Engineer: The target is an ACT domain-containing protein from Chryseobacterium: MKKEHKEYTITAYTEDCLGLISRINAIFSRRRISMVNFNMGPVETENIRKFVITIRETEESVQKITRQMEKQVDILEVHYHRNPYFTAIEHAS

The starting antibody Fv, numbered sequentially along each chain, is: VH: QVQLQESGPGLVAPSQSLSITCTVSGFSHSLLLINWVRQPPGKGLEWLGMIELSGEPFYNSALKSRLSISKDNSKSQVFLKMNSLHTDDTARYYCARNEHLSMAYWGQGTTVTVSS VL: DIVLTQSPASLSASVGETVTITCRASGNVFDFLAWYQQKQGKSPQLLVYYADKLADGVPSRFSGSGSGTQYSLKINSLQPDDFGSYYCQHLAEPRTFGGGTKLEIK

The two are predicted to dock like this:
């Protein structure tokens, strides 16, 4: 049975620290999830980084990833939203 | 110590716009993720939208065409604007700050009455 | 869109009783669900996040449970301060509230 895959964007705000990028990336690589997009950049607030990560997965998968990211010591907040314009070709019979 | 305070117009005529300011204090990162919620008299809660630290807003899809959320990080303030008011927009308007995606800290709310 | 249906809409109970309030989602919310308490004339206060995690300062007589489309808030040994309205909320898109449950003193 095929599960419905949609496109989700995960946004995380972190305190800047050594090794954070590698730890975040490992969450996806251990799950064998390819990222559609990975972006990290500064925000107005000093020592804070914004991560924006796009994946194509089930919502259950995205929620598990979001919960796992929140447990990281340096994550201040994480949320996700679905891309409403993505058409899931795998879900066409 | 931790406070969110809404300041709004009180009474507004139909077809006009409302503007409400949320001032946040007592956090080391005051404006991480701020929500707007309203409650019509005697009714339940309705989520209006949120704004994240970078300034990107997200809206209730049913109200999106009439809503604008913005902020000023230097003043620790978030702004709600709603256009084309109807009497059904009469409500108590709250701002709230997230922890764990949930609204852990709420302001006292401000009542906006839309009436001729 | 996800619709949250709370039941019962109102409930009368006595101090010391145990009550359960339910929240049914029209689709799977994957434990992204919160519970709020609102006392008359006051702002809402967070009780539970991620379906079963107690917010800071919330007494252990409150507990959340459930998964998928069915969630519950249980209040053991009701105290006078527990009377008011209770709302569930979806923590992802769409961020909707349930219609509320009013808990009254019998």
């Amino acid at each position: 049975m095929k599960k419905e895959h949609k496109e989700y964007t995960i946004t995380a705000y972190t305190e800047d620290c050594l090794g954070l990028i590698s730890r975040i990336n490992a969450i996806f690589s251990r799950r064998r999830i390819s990222m559609v997009n990975f972006n990290m950049g500064p925000v107005e607030t000093e020592n804070i980084r914004k991560f924006v990560i796009t994946i194509r997965e089930t919502e259950e998968s995205v929620q598990k990833i979001t919960r796992q990211m929140e447990k990281q010591v340096d994550i201040l907040e994480v949320h996700y939203h679905r891309n409403p314009y993505f058409t899931a070709i795998e879900h066409a019979s | 110590q931790v406070q969110l305070q809404e300041s709004g117009p009180g009474l507004v005529a139909p077809s006009q716009s409302l503007s409400i300011t949320c001032t946040v204090s007592g956090f080391s990162h005051s404006l991480l993720l701020i929500n707007w919620v309203r409650q019509p008299p005697g009714k339940g809660l309705e989520w209006l939208g949120m704004i994240e630290l970078s300034g990107e807003p997200f809206y209730n899809s049913a109200l999106k065409s009439r809503l604008s959320i913005s902020k000023d990080n230097s003043k620790s303030q978030v702004f709600l604007k709603m256009n084309s008011l109807h009497t059904d927009d009469t409500a108590r308007y709250y701002c709230a700050r997230n922890e764990h995606l949930s609204m852990a800290y709420w302001g006292q709310g401000t009542t906006v009455t839309v009436s001729s | 869109d996800i619709v949250l249906t709370q039941s019962p809409a109102s409930l009368s109970a006595s101090v010391g009783e145990t009550v359960t309030i339910t929240c049914r989602a029209s689709g799977n919310v994957f434990d992204f669900l919160a519970w709020y308490q609102q006392k008359q004339g006051k702002s809402p206060q967070l009780l539970v996040y991620y379906a079963d995690k107690l917010a800071d300062g919330v007494p252990s007589r409150f507990s959340g449970s459930g998964s998928g489309t069915q969630y519950s808030l249980k209040i053991n040994s009701l105290q006078p301060d527990d009377f008011g309205s209770y709302y569930c909320q979806h923590l992802a898109e769409p961020r909707t509230f349930g219609g509320g449950t009013k808990l009254e003193i019998k």

Analyst: Every structure and effect described here comes from computational prediction, not measurement.

Engineer: The first mutant is heavy-chain S54G, in CDR-H2. The serine packs against and hydrogen-bonds to target Tyr13 and Lys50, and also has a backbone hydrogen bond to Tyr13. Is the change tolerated without loss of affinity?

Analyst: Yes, and predicted affinity even improves, so this becomes the working design. Glycine keeps only the backbone bond, while neighbouring heavy-chain Leu53 gains a backbone hydrogen bond to target Glu77. Removing the side chain may let the loop settle better against the target's strands.

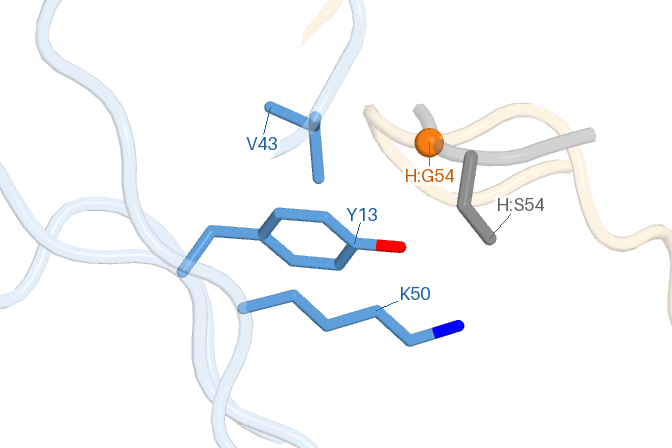
Heavy-chain S54G beside target Tyr13, Val43 and Lys50, with the old side chain gray, the new residue orange and the target blue. In every panel, a dashed line is a polar contact in that particular model; the description keeps to bonds found in a majority of the models.

Engineer: Light-chain Phe32, in CDR-L1, rests against target Gln63, Arg67 and Tyr80. Does F32L weaken or strengthen binding?

Analyst: It weakens predicted binding, so phenylalanine stays. Leucine still reaches Gln63 and Tyr80 but loses Arg67. A flat ring probably covers this surface between helix and strand better than a smaller, branched side chain.

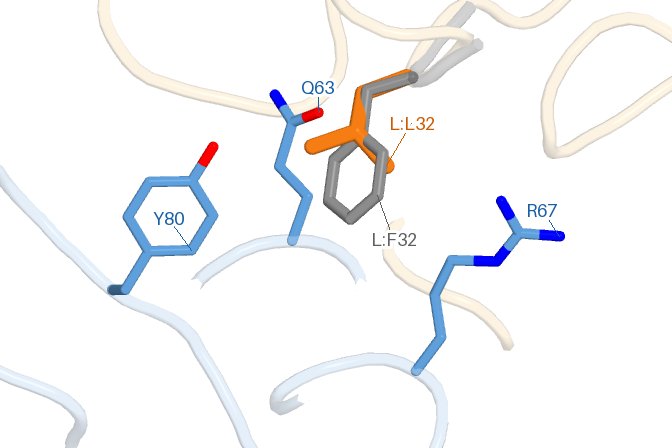
Light-chain F32L with target Gln63, Arg67 and Tyr80.

Engineer: The next mutant pairs heavy-chain G54S with light-chain A92G, in CDR-L3. The glycine has its backbone bond to target Tyr13, and the alanine touches target Tyr80. Is the pair harmful or helpful?

Analyst: Harmful, according to the prediction, and neither change is kept. Serine recovers its old contacts, but the bond from heavy-chain Leu53 to target Glu77 disappears. Light-chain Gly92 only grazes Tyr80. Undoing the earlier gain probably costs something, and the effect of losing alanine's methyl group cannot be separated from that.

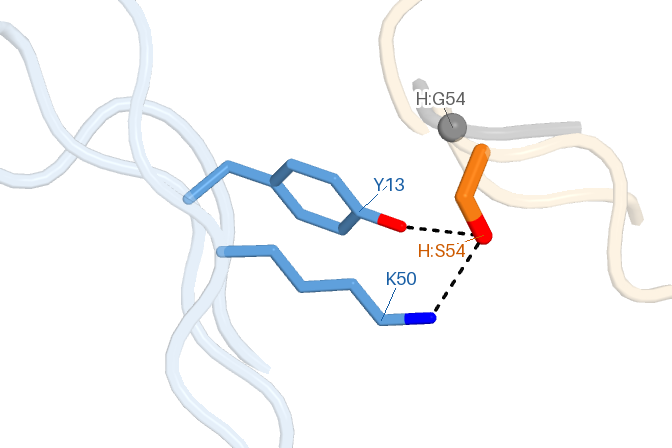
Heavy-chain G54S with target Tyr13 and Lys50.

Engineer: Now take light-chain F32I with light-chain E93Y. Phe32 contacts target Gln63, Arg67 and Tyr80, while Glu93, in CDR-L3, just brushes target His81 and Arg82. Where does this mutant stand relative to the working design?

Analyst: Behind it in predicted binding, so both changes are dropped. Isoleucine holds only Gln63, although the new tyrosine packs against His81. Lost ring coverage would agree with the leucine result, but either change could contribute.

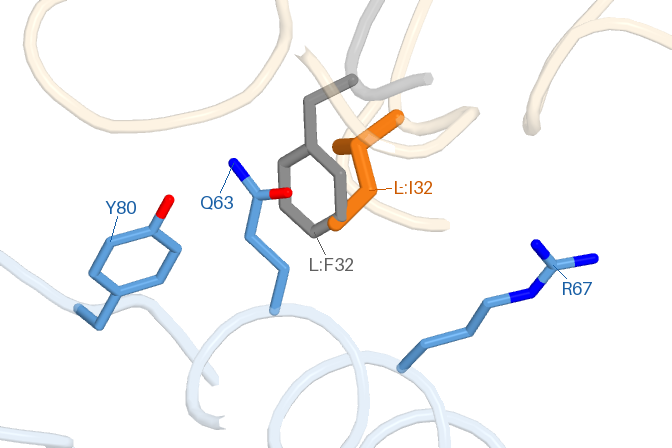
Light-chain F32I with target Gln63, Arg67 and Tyr80.

Engineer: Heavy-chain Glu52, in CDR-H2, hydrogen-bonds to target Tyr13 and His79, leans on Tyr13 and forms a salt bridge with target Lys50. Heavy-chain Glu99, in CDR-H3, hardly reaches target Glu70. Are E52P and E99F together tolerated without loss of affinity?

Analyst: No, predicted affinity falls sharply, and both glutamates stay. The mutant cannot be placed reliably on the target, so its contacts are unknown. Proline cannot supply Glu52's polar interactions and may distort the loop, though the bulky phenylalanine could also be responsible.

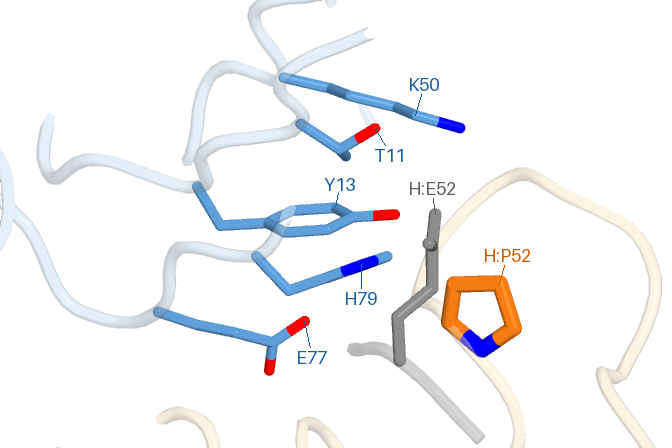
Heavy-chain E52P laid onto the working design's pose, near target Tyr13, Lys50 and His79.

Engineer: Heavy-chain E52N alone replaces that same partner of target Tyr13, Lys50 and His79. Does it weaken or strengthen binding?

Analyst: It greatly weakens computed binding and is discarded. Again there is no trustworthy placement, but this time the loss traces to one position. Asparagine is both neutral and shorter, so charge, reach or both may matter.

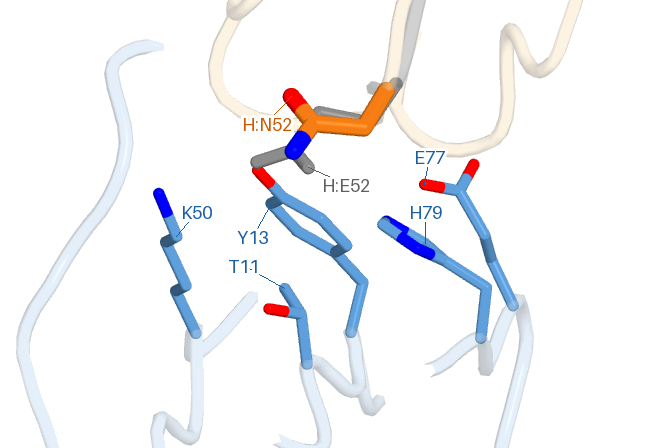
Heavy-chain E52N laid onto the working design's pose, near target Tyr13, Lys50 and His79.

Engineer: Heavy-chain G54V and F58L both fall in CDR-H2. Gly54 has its backbone bond to target Tyr13, and Phe58 lies against target His79 and His81. Is the combination harmful or helpful?

Analyst: Very harmful in the prediction, so the working design stands. Valine makes backbone bonds to target Tyr13 and Lys50 and touches Glu44, while leucine scarcely meets His79. Despite some new contacts elsewhere, heavy-chain Leu33 and Leu53 both lose their backbone bonds to target Glu77. Shifted loops and the missing aromatic ring are both plausible causes.

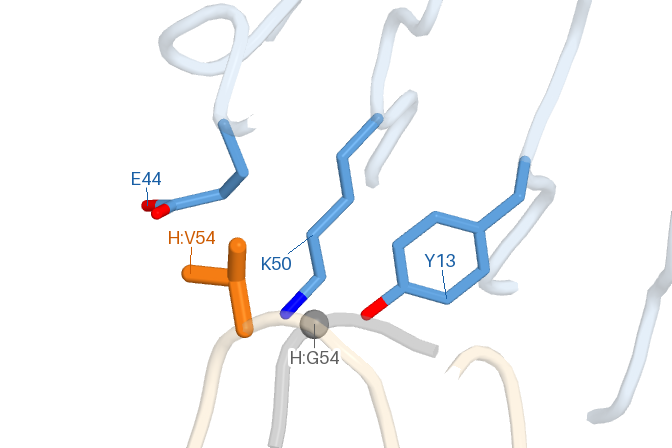
Heavy-chain G54V with target Tyr13, Glu44 and Lys50.

Engineer: Heavy-chain Leu101, in CDR-H3, sits against target His79. Where does L101I stand relative to the working design?

Analyst: About level in predicted binding, and it is not adopted. Isoleucine gives up His79 and makes a backbone hydrogen bond to target Glu70, while light-chain Val29 gains one to target Gln63. The gains and the loss may roughly cancel.

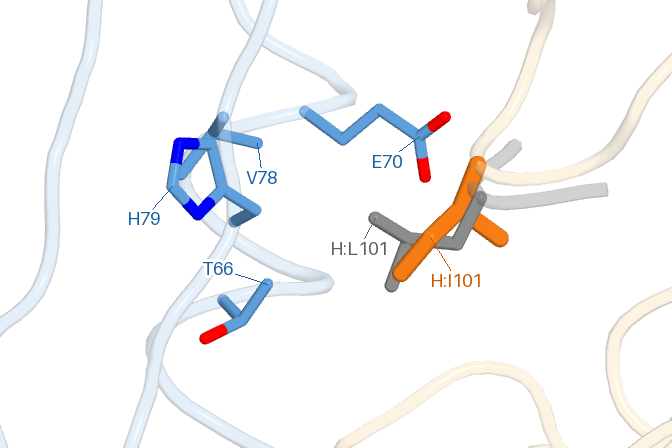
Heavy-chain L101I with target Thr66, Glu70, Val78 and His79.

Engineer: Light-chain F32W replaces the ring lying on target Gln63, Arg67 and Tyr80. Is it tolerated without loss of affinity?

Analyst: Yes, and modelled affinity rises, so tryptophan joins the working design. It keeps those contacts and adds target Thr66, although heavy-chain His100 loses a backbone bond to target Glu70. The broader ring seems to fill a surface that leucine and isoleucine leave partly uncovered.

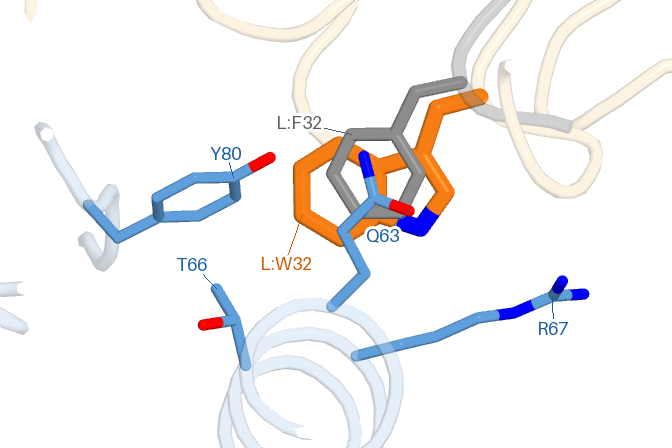
Light-chain F32W with target Gln63, Thr66, Arg67 and Tyr80.

Engineer: Heavy-chain Leu33, in CDR-H1, packs against target Glu77 and His79 and has a backbone bond to Glu77. Does L33I weaken or strengthen binding?

Analyst: It weakens predicted binding, so leucine remains. Isoleucine keeps the same interactions, and the contacts do not explain the loss. Branching closer to the backbone might fit less comfortably.

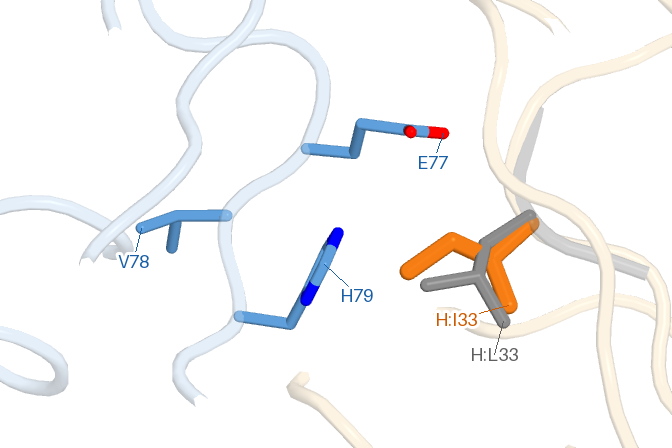
Heavy-chain L33I with target Glu77, Val78 and His79.

Engineer: Heavy-chain E52D shortens the glutamate that hydrogen-bonds to target Tyr13 and His79, pairs with Lys50 and sits near the like-charged Glu77. Is that harmful or helpful?

Analyst: Apparently neither, as predicted binding is about the same, and glutamate stays. Aspartate keeps the hydrogen bonds and Tyr13 packing but loses the salt bridge. Since similarly sized asparagine fares so poorly, the carboxylate probably matters more than length or direct pairing with Lys50.

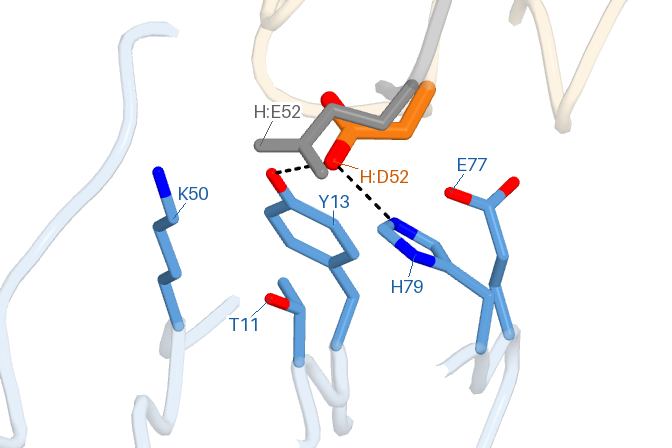
Heavy-chain E52D with target Tyr13, Lys50, Glu77 and His79.

Engineer: Heavy-chain L33S puts a small polar residue where leucine meets target Glu77 and His79. Where does this mutant stand against the working design?

Analyst: Behind it in computed binding, so it is set aside. Serine keeps the backbone bond and adds a side-chain hydrogen bond to Glu77, but no longer packs against either residue. The new bond apparently does not repay that loss.

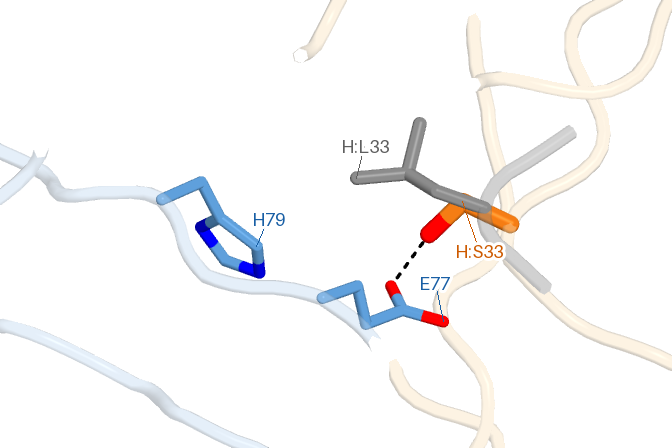
Heavy-chain L33S with target Glu77 and His79.

Engineer: Heavy-chain Leu53 touches target Tyr13 and has a backbone bond to target Glu77, while heavy-chain Gly54 has one to Tyr13. Are L53N and G54L together tolerated without loss of affinity?

Analyst: No, expected affinity drops steeply, and neither is carried forward. Asparagine still touches Tyr13 but loses the Glu77 bond. The new leucine keeps its backbone bond and packs against target Tyr13, Glu44 and Lys50. The changes cannot be separated, but that Glu77 bond is absent with serine, valine or leucine at heavy-chain position 54, suggesting that glycine allows a more favorable loop shape.

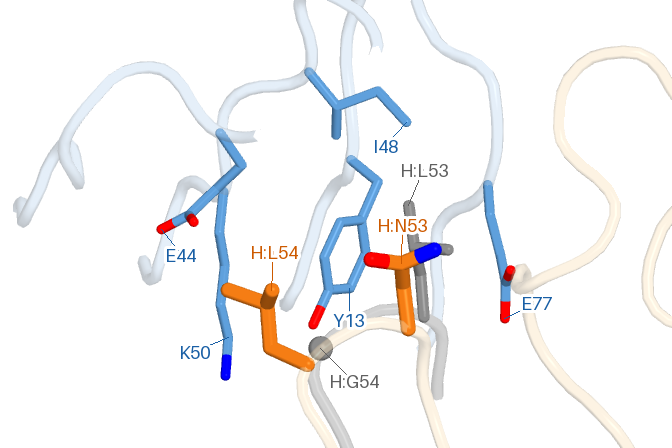
Heavy-chain L53N and G54L with target Tyr13, Glu44, Ile48, Lys50 and Glu77.

Engineer: Light-chain Phe30, in CDR-L1, lies on Glu60 and Gln63 of the target's helix. Does F30Y weaken or strengthen binding?

Analyst: Neither; predicted binding is about steady, and phenylalanine is retained. Tyrosine touches the same residues, so its hydroxyl seems to add little.

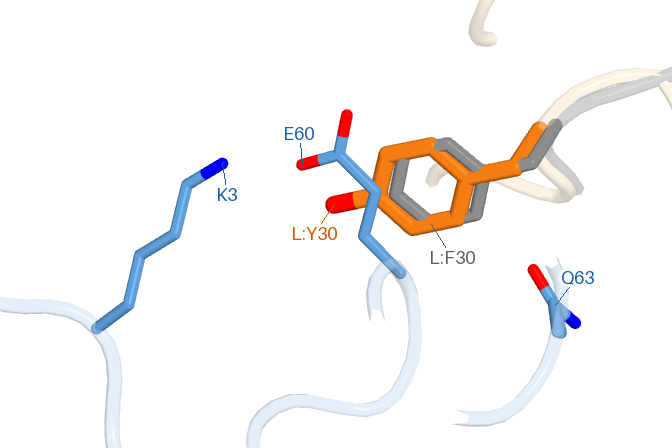
Light-chain F30Y with target Lys3, Glu60 and Gln63.

Engineer: Heavy-chain His29, in CDR-H1, hydrogen-bonds to target Glu15 and contacts Leu76. Heavy-chain Leu101 now only skims target Glu70 and Val78. Is H29Y with L101N harmful or helpful?

Analyst: Helpful, by the prediction, and both enter the working design. Tyrosine keeps the Glu15 bond and packs against target Glu15, Thr45, Ile48 and Leu76. Asparagine hydrogen-bonds to the backbone of Val78, and light-chain Tyr50 gains packing against target Glu70. Wider ring coverage and an amide suited to the strand's backbone could each help, but neither can be credited alone.

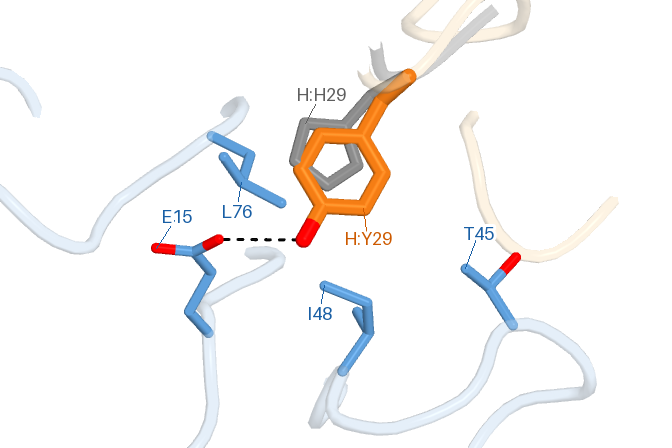
Heavy-chain H29Y with target Glu15, Thr45, Ile48 and Leu76.

Engineer: Which design is best overall?

Analyst: The one carrying heavy-chain H29Y, S54G and L101N with light-chain F32W. Its predicted binding is far better than the starting design's, and its interface is modelled with confidence.

Its sequence is: VH: QVQLQESGPGLVAPSQSLSITCTVSGFSYSLLLINWVRQPPGKGLEWLGMIELGGEPFYNSALKSRLSISKDNSKSQVFLKMNSLHTDDTARYYCARNEHNSMAYWGQGTTVTVSS VL: DIVLTQSPASLSASVGETVTITCRASGNVFDWLAWYQQKQGKSPQLLVYYADKLADGVPSRFSGSGSGTQYSLKINSLQPDDFGSYYCQHLAEPRTFGGGTKLEIK

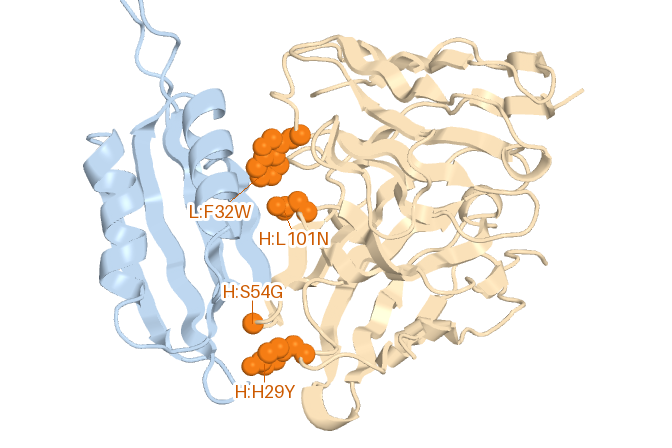
The final complex, with the target pale blue, the binder pale orange and the side chains that differ from the start as orange spheres.

Engineer: What does this target want from a binder?

Analyst: Along the target's strands, the predictions favor a carboxylate at heavy-chain position 52, facing target Tyr13, and glycine at heavy-chain position 54. They favor leucine at heavy-chain position 33, against target His79, with backbone bonds from heavy-chain Leu33 and Leu53 to target Glu77. Heavy-chain Tyr29 and Asn101 are supported as a pair. Heavy-chain Phe58 covers target His79 and His81, though its contribution is never isolated.

On the helix side, they favor a broad aromatic at light-chain position 32, where tryptophan does best among those tried. Either phenylalanine or tyrosine serves at light-chain position 30.

They argue against removing the charge at heavy-chain position 52, adding a side chain at heavy-chain position 54, replacing heavy-chain Leu33 with isoleucine or serine, and putting a smaller aliphatic residue at light-chain position 32.